A nanobody against a Streptomyces helicase associated domain

The surface this nanobody covers is made of a stretch of helix, neighbouring strands and their loops, and it mixes exposed hydrophobic side chains with polar and charged ones. It belongs to a Helicase associated domain protein from Streptomyces, and our sequence may be just one domain of it.

Here is the target: MSLTHCPKTEKSHAEARKGGSPAFERGLAALAQYKARTGSVGPVSRSHIEVLPDGTQVRLGVFLSNSKSRRAKLSTDKLQQLAAVGLDWAS

Here is the starting nanobody: QVQLVESGGGLVQPRGSLRLSCAASGFMDDASAMSWYRQAPGKEREMVSTIYSDDGGTNYSDSVKGRFTISRDNAKNTVYLHMNSLKPEDTAVYYCNAPPHDRSPWGQGTQVTVSS

The two are predicted to dock like this:
């Protein structure tokens, strides 16, 4: 039965969700990049967009605002990753 | 709210150099960054370089690191892409764009052709 067999290209979608959401990982990468270049995790304008080396445009200001307002729904792992970059409200 | 006009493209020999210009019309105060992209025929548009408004920091794709330099002239509201050590693989239409892409529509671009 080949119903459970996916082509290699379709398999990438399931593997992309492993270990966390792709949106969260892009947001965390953008925050880390922002800190590396500016020396700080904020304040970040809500309209700020960070462009990753692969060209991905991340709405970092929105990501941070949403993560803060929804922090009670974030997993402990996600909160720890945000706190490790330097967000005081994540600890 | 920002319109961006690319210029400076042309035909250049391998290992040659070229400077592209991206002139902004309108206010640039709200744009967090200015990016160069390129698109070769039949390929997806790809990021080349970004310069940030807040600190002047820069980012480069791996394919152009060490060969291209992005810079900004705030007095002229212009961003430049200085391209050195050009290769036939750099042949593309080059676009500048301020994120987000839906706020700054793509212009006509400027053609860079590196002869093989």
């Amino acid at each position: 039965m080949s119903l459970t067999h996916c082509p290699k290209t379709e398999k990438s979608h399931a593997e992309a969700r492993k270990g966390g959401s792709p949106a969260f990982e892009r947001g965390l990468a953008a925050l880390a990049q922002y800190k590396a270049r500016t020396g700080s995790v904020g304040p970040v304008s809500r309209s700020h967009i960070e462009v990753l080396p692969d060209g991905t445009q991340v709405r970092l200001g929105v990501f941070l605002s949403n993560s803060k307002s929804r922090r009670a729904k974030l997993s402990t792992d996600k909160l720890q990753q945000l706190a490790a970059v330097g967000l005081d409200w994540a600890s | 709210q920002v319109q961006l006009v690319e210029s400076g493209g042309g035909l250049v020999q391998p290992r040659g150099s070229l400077r592209l210009s991206c002139a902004a019309s309108g206010f640039m105060d709200d744009a967090s960054a200015m990016s160069w992209y390129r698109q070769a025929p039949g390929k997806e548009r790809e990021m080349v370089s970004t310069i940030y408004s807040d600190d002047g920091g820069t980012n480069y794709s791996d394919s152009v690191k060490g060969r291209f330099t992005i810079s900004r002239d705030n007095a002229k509201n212009t961003v430049y892409l200085h391209m050195n050590s050009l290769k036939p693989e750099d042949t593309a239409v080059y676009y500048c764009n301020a994120p987000p892409h839906d706020r700054s529509p793509w212009g006509q671009g400027t053609q860079v052709t590196v002869s093989s």

Numbering runs sequentially along each chain, without an antibody scheme. The structures are models, and every verdict on binding is a prediction drawn from them, never a measurement.

At the outset, the binder's CDR2 faces the target's helix: Asp54 and Asp55 form salt bridges with target Arg37, and Tyr52 lies against it. In CDR3, Pro99 and Pro100 rest on target Ile49. Each mutant is made from the incumbent, the best design so far, and compared with it.

If S32D is made, binding is likely to be far poorer. The binder's Ser32, in CDR1, only grazes target His48 and Ile49, yet with aspartate the model finds no reliable placement. Such light contact hardly explains the loss, though a charge may be costly here.

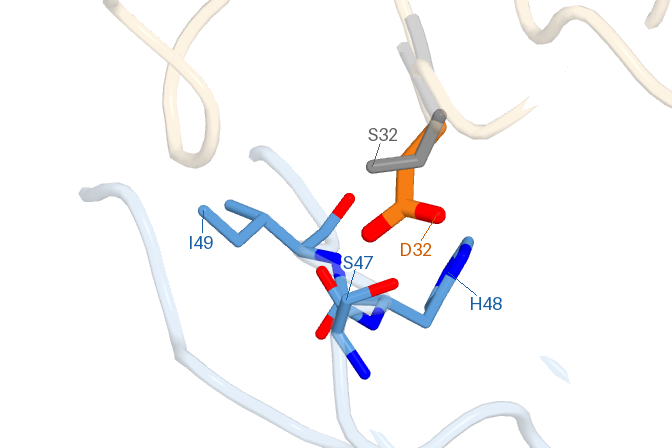
S32D, overlaid on the earlier pose, by target Ser47, His48 and Ile49, with the old side chain gray, the new one orange and target residues blue. Only one of the repeated predictions is pictured each time, with dashes for its possible hydrogen bonds; some don't hold up in repeat predictions, and the text doesn't count them.

With N59S+P99S in place, the binder appears to underperform the incumbent. Asn59 in CDR2 merely brushes the target, while Pro99 sits against target Ile49 and Gln57. The mutant's pose is uncertain. Losing proline's nonpolar ring is a plausible cause, but we cannot separate the replacements.

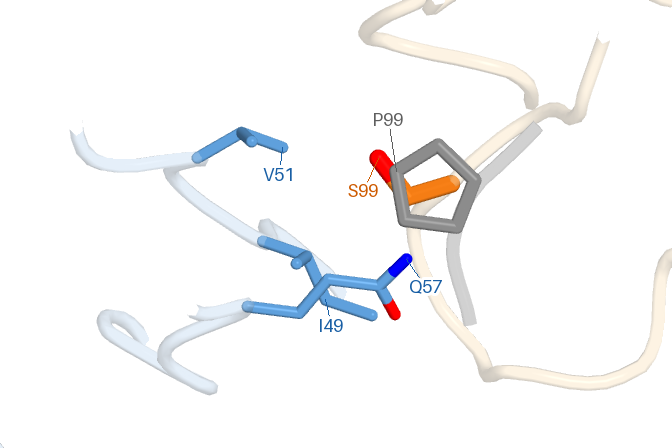
P99S, overlaid on the earlier pose, with target Ile49, Val51 and Gln57.

If S32Y+D54I is applied, binding is expected to go down. Tyrosine adds bulk near target His48, and isoleucine cannot keep Asp54's salt bridge to target Arg37. No dependable pose emerges, and either replacement could be responsible.

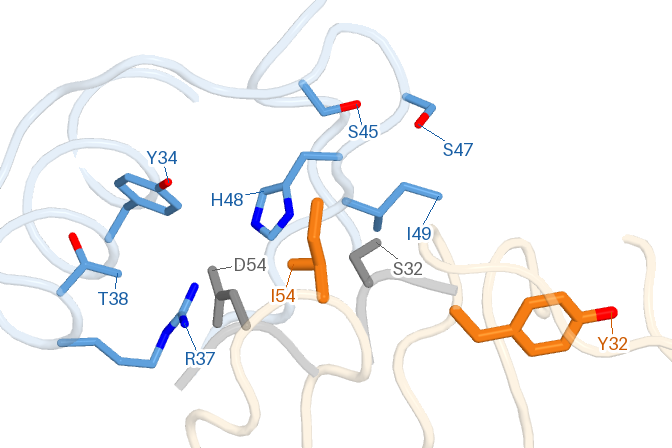
D54I and S32Y, with target residues including Arg37, His48 and Ile49.

Predicted affinity for the P100R mutant goes up sharply. Pro100 lay against target Ile49, which arginine scarcely reaches, so the gain seems indirect. The binder's Asn97 now hydrogen bonds to target Gln57, as His101 loses its backbone bond there and meets target Ser47. Framework Tyr37 also contacts target Gly55. Perhaps removing a rigid proline lets CDR3 settle differently. This mutant becomes the incumbent.

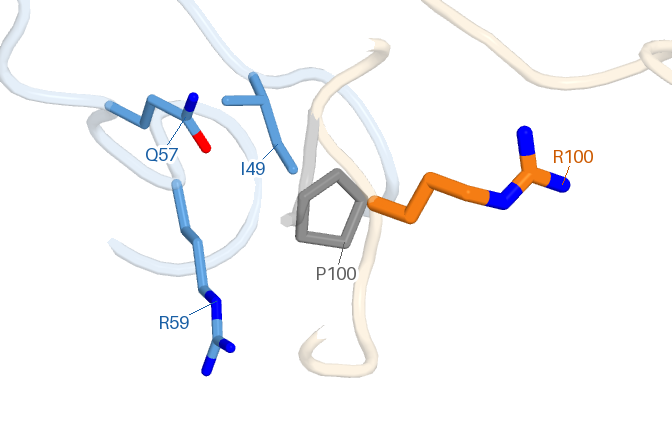
P100R, with target Ile49, Gln57 and Arg59.

Now we look at Y52D, and the prediction is greatly reduced binding. The binder's Tyr52 hydrogen bonds to target Gln33 and the backbone of Val51, while lying against Arg37 and Glu50. Aspartate probably cannot span that space, and it brings negative charge near Glu50. The model cannot place this mutant with confidence.

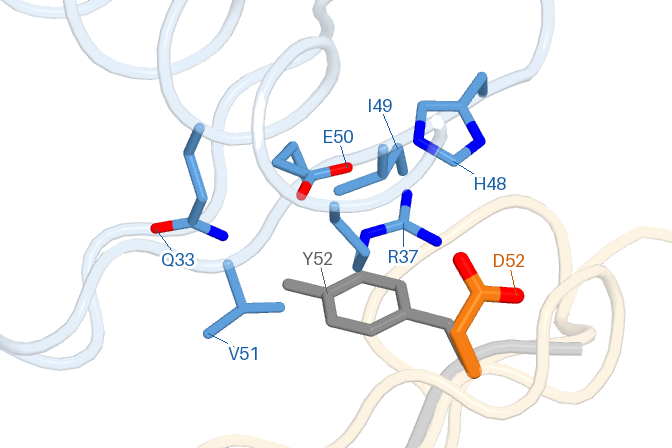
Y52D, overlaid on the earlier pose, with target residues including Gln33, Arg37, Glu50 and Val51.

Incorporating S35L+Y52L is predicted to reduce affinity greatly. Ser35 in CDR1 hardly reaches target Val51, and leucine adds bulk there. At 52, leucine is hydrophobic but has neither ring nor hydroxyl. The pose is again unresolved, consistent with a need for tyrosine, although Leu35 may contribute.

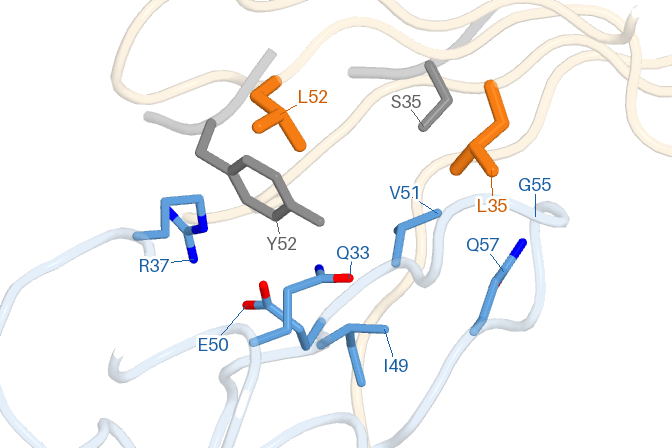
Y52L and S35L, with target residues including Gln33, Arg37, Val51 and Gln57.

If S32T+N97D is made, binding is likely to be much poorer. In this incumbent, Ser32 touches target His48 and hydrogen bonds to the backbone of Ile49, and threonine does both too. Asp97 likewise keeps the bond to target Gln57. The contacts leave this loss unexplained.

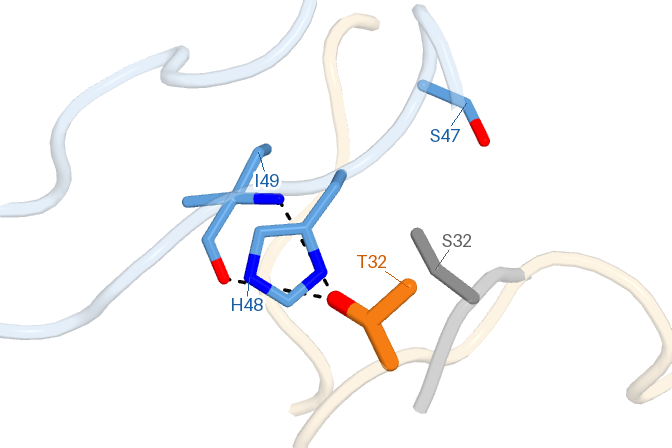
S32T, with target Ser47, His48 and Ile49.

With T50L+N59Y in place, the binder appears to outbind the incumbent. In CDR2, leucine takes over threonine's contact with target Val51, and tyrosine lies against target Pro53, where asparagine offered only glancing contacts nearby. The binder's Met47 and Pro99 also reach Val51, while Tyr37 lets go of target Gly55 and Gln57, and Ser32 of His48. Fuller cover of a hydrophobic patch probably outweighs those losses. We carry both replacements forward, without knowing each one's share.

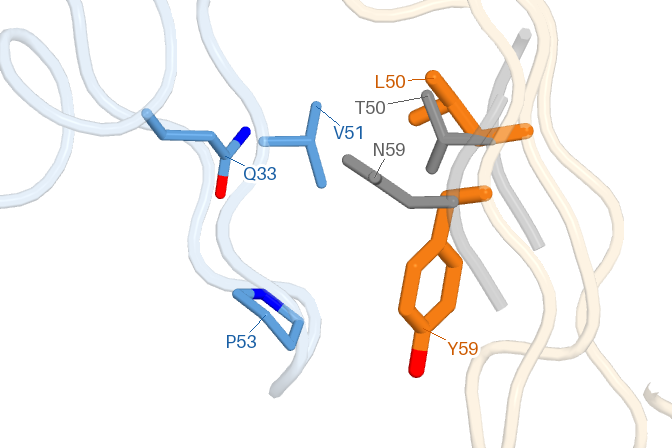
N59Y and T50L, with target Gln33, Val51 and Pro53.

If S32M is applied, binding is expected to fall steeply. Ser32 now nestles against target Ile49 and bonds to its backbone. Methionine is longer and lacks a hydroxyl, and the model loses any clear pose. This position may simply be short of room.

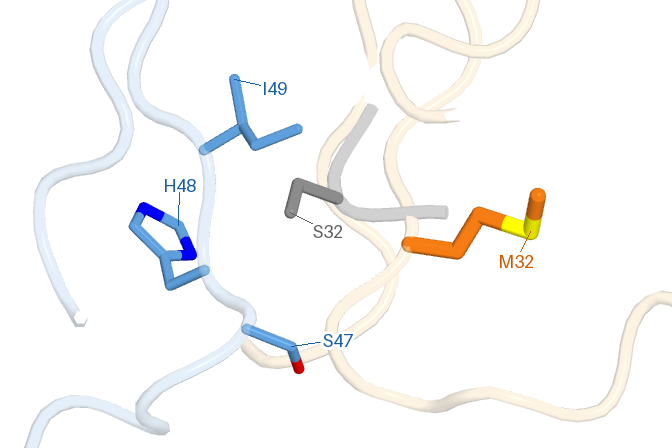
S32M, with target Ser47, His48 and Ile49.

Predicted affinity for the N97P+D102L mutant goes far down. Proline removes the amide with which Asn97 bonds to target Gln57, and it constrains the base of CDR3. The binder's Asp102 had no lasting target contact. With no trustworthy pose, a distorted loop is only a guess.

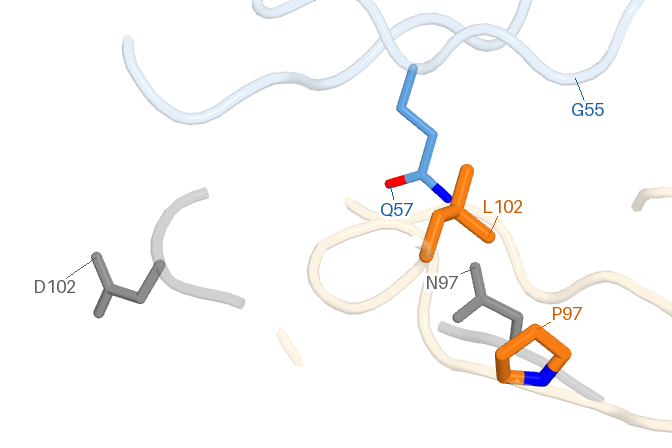
D102L and N97P, overlaid on the earlier pose, with target Gly55 and Gln57.

We turn to S32N+H101A, where the prediction is much weaker binding. Asn32 keeps serine's contacts with target Ile49 and adds His48. Ala101 retains histidine's backbone bond to target Arg59 but gives up its contact with Ser47. These modest changes do not readily account for so large a drop.

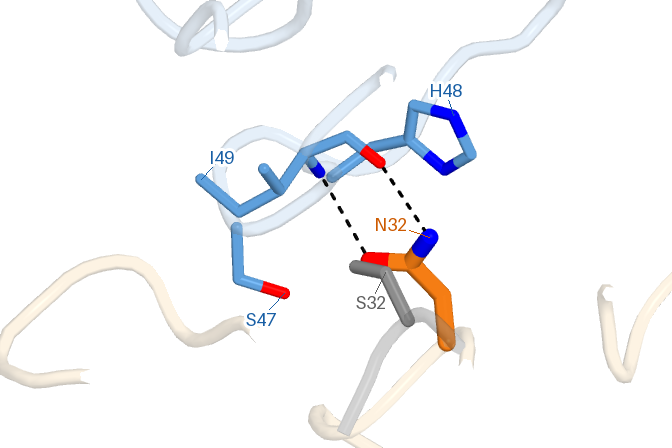
S32N, with target Ser47, His48 and Ile49.

Incorporating S32R+D54R is expected to cut affinity severely. A long, charged side chain replaces the serine bonded to target Ile49, and a positive charge replaces the aspartate paired with target Arg37. Crowding and repulsion are both plausible, and the model settles on no convincing arrangement.

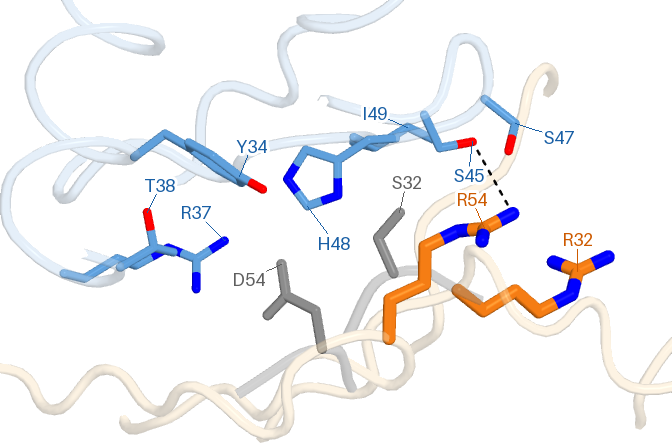
D54R and S32R, with target residues including Arg37, His48 and Ile49.

If S32T+D55G is made, binding is likely to be far poorer. Threonine keeps the backbone bond to target Ile49 but leans on His48 instead. Glycine gives up Asp55's salt bridge to target Arg37. The binder's Gly56 gains a backbone bond to that arginine, and Tyr37 regains target Gly55, apparently without compensating. The lost charge is a suspect, but so is threonine, which appeared in an earlier losing pair.

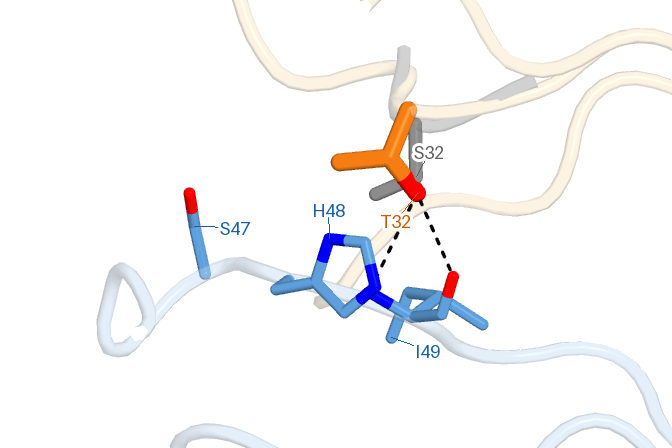
S32T, with target Ser47, His48 and Ile49.

With S32L+D54S in place, the binder appears to fall far short of the incumbent. Leu32 loses serine's hold on target Ile49, and Ser54 hydrogen bonds to target His48 in place of the salt bridge to Arg37. The binder shifts, and its Met47 leaves target Gly55. The new bond seems a poor exchange.

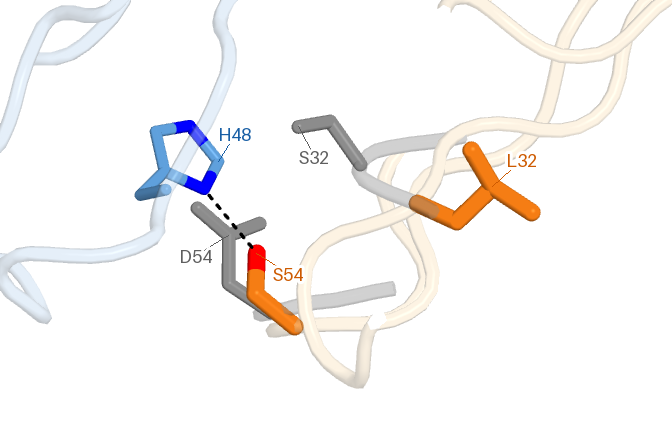
S32L and D54S, with target His48 and the old binder overlaid on the new pose.

If D54W+N97D is applied, binding is expected to go down. Tryptophan lies against target Arg37 but supplies no countercharge, while Asp97 keeps the bond to target Gln57. The pose moves: the binder's Ala33 and Tyr52 gain contact with target Val51, Met47 trades Val51 for the target's own Asp54, and Ser32 releases target Ile49. Losing both the salt bridge and that backbone bond may explain the decline.

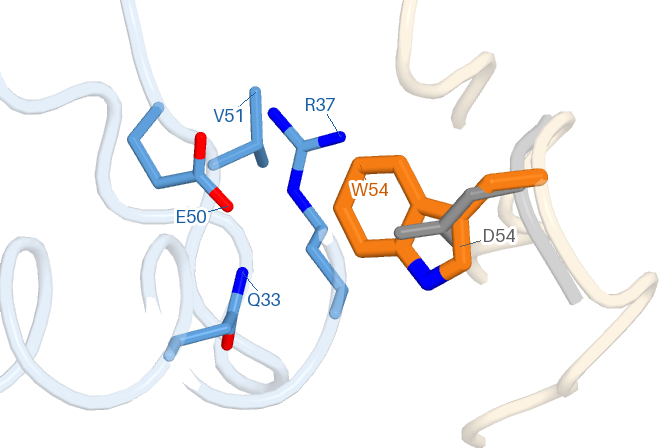
D54W, with target Gln33, Arg37, Glu50 and Val51 and the old binder overlaid on the new pose.

Predicted affinity for the S35I+P99V mutant goes up. Like the serine before it, Ile35 makes no persistent target contact, and Val99 meets the same target residues as proline: Ile49, Val51 and Gln57. The binder even loses the hydrogen bonds from Asn97 to target Gln57 and from His101 to target Arg59. The contacts do not explain the gain, though valine may fit more snugly or isoleucine may support the loops from within. Both replacements are kept.

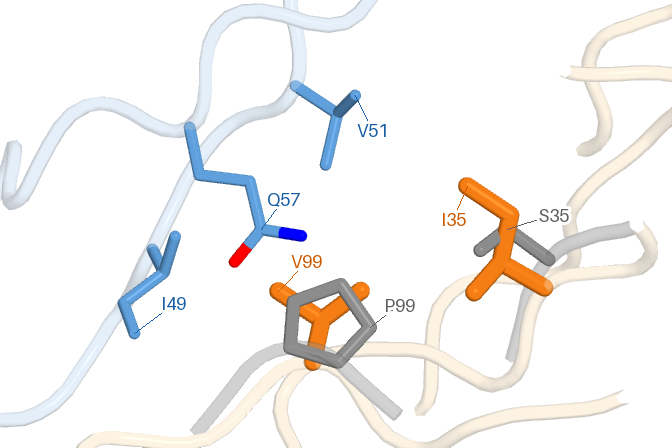
P99V and S35I, with target Ile49, Val51 and Gln57.

That makes the best design overall S35I+T50L+N59Y+P99V+P100R. It has a confidently modelled interface and is predicted to bind far better than the start.

Here is its sequence: QVQLVESGGGLVQPRGSLRLSCAASGFMDDASAMIWYRQAPGKEREMVSLIYSDDGGTYYSDSVKGRFTISRDNAKNTVYLHMNSLKPEDTAVYYCNAVRHDRSPWGQGTQVTVSS

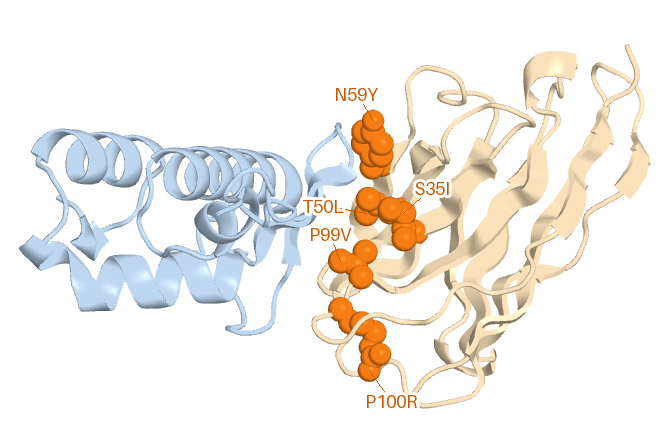
The whole final complex, with the target pale blue, the binder pale orange and side chains that differ from the start as orange spheres.

So what does this target want? The predictions favor hydrophobic cover over its Ile49, Val51 and Pro53, supplied by the binder's Met47, Leu50, Tyr59 and Val99, with Ile35 accompanying them away from direct contact. They favor tyrosine at binder position 52, whose ring and hydrogen bonding link the target's helix and strand, and aspartates at 54 and 55 facing target Arg37, although neither aspartate was replaced alone. At 100 they prefer arginine to proline, possibly for the shape of the loop.

They also favor a small serine at binder position 32, bonded to the backbone of target Ile49. Aspartate and methionine each fare badly there alone, and every paired replacement at 32 loses too. On these predictions, avoid enlarging that serine, removing Tyr52 or stripping negative charge from around target Arg37, and be wary of aspartate or proline at binder position 97, both seen only in losing pairs.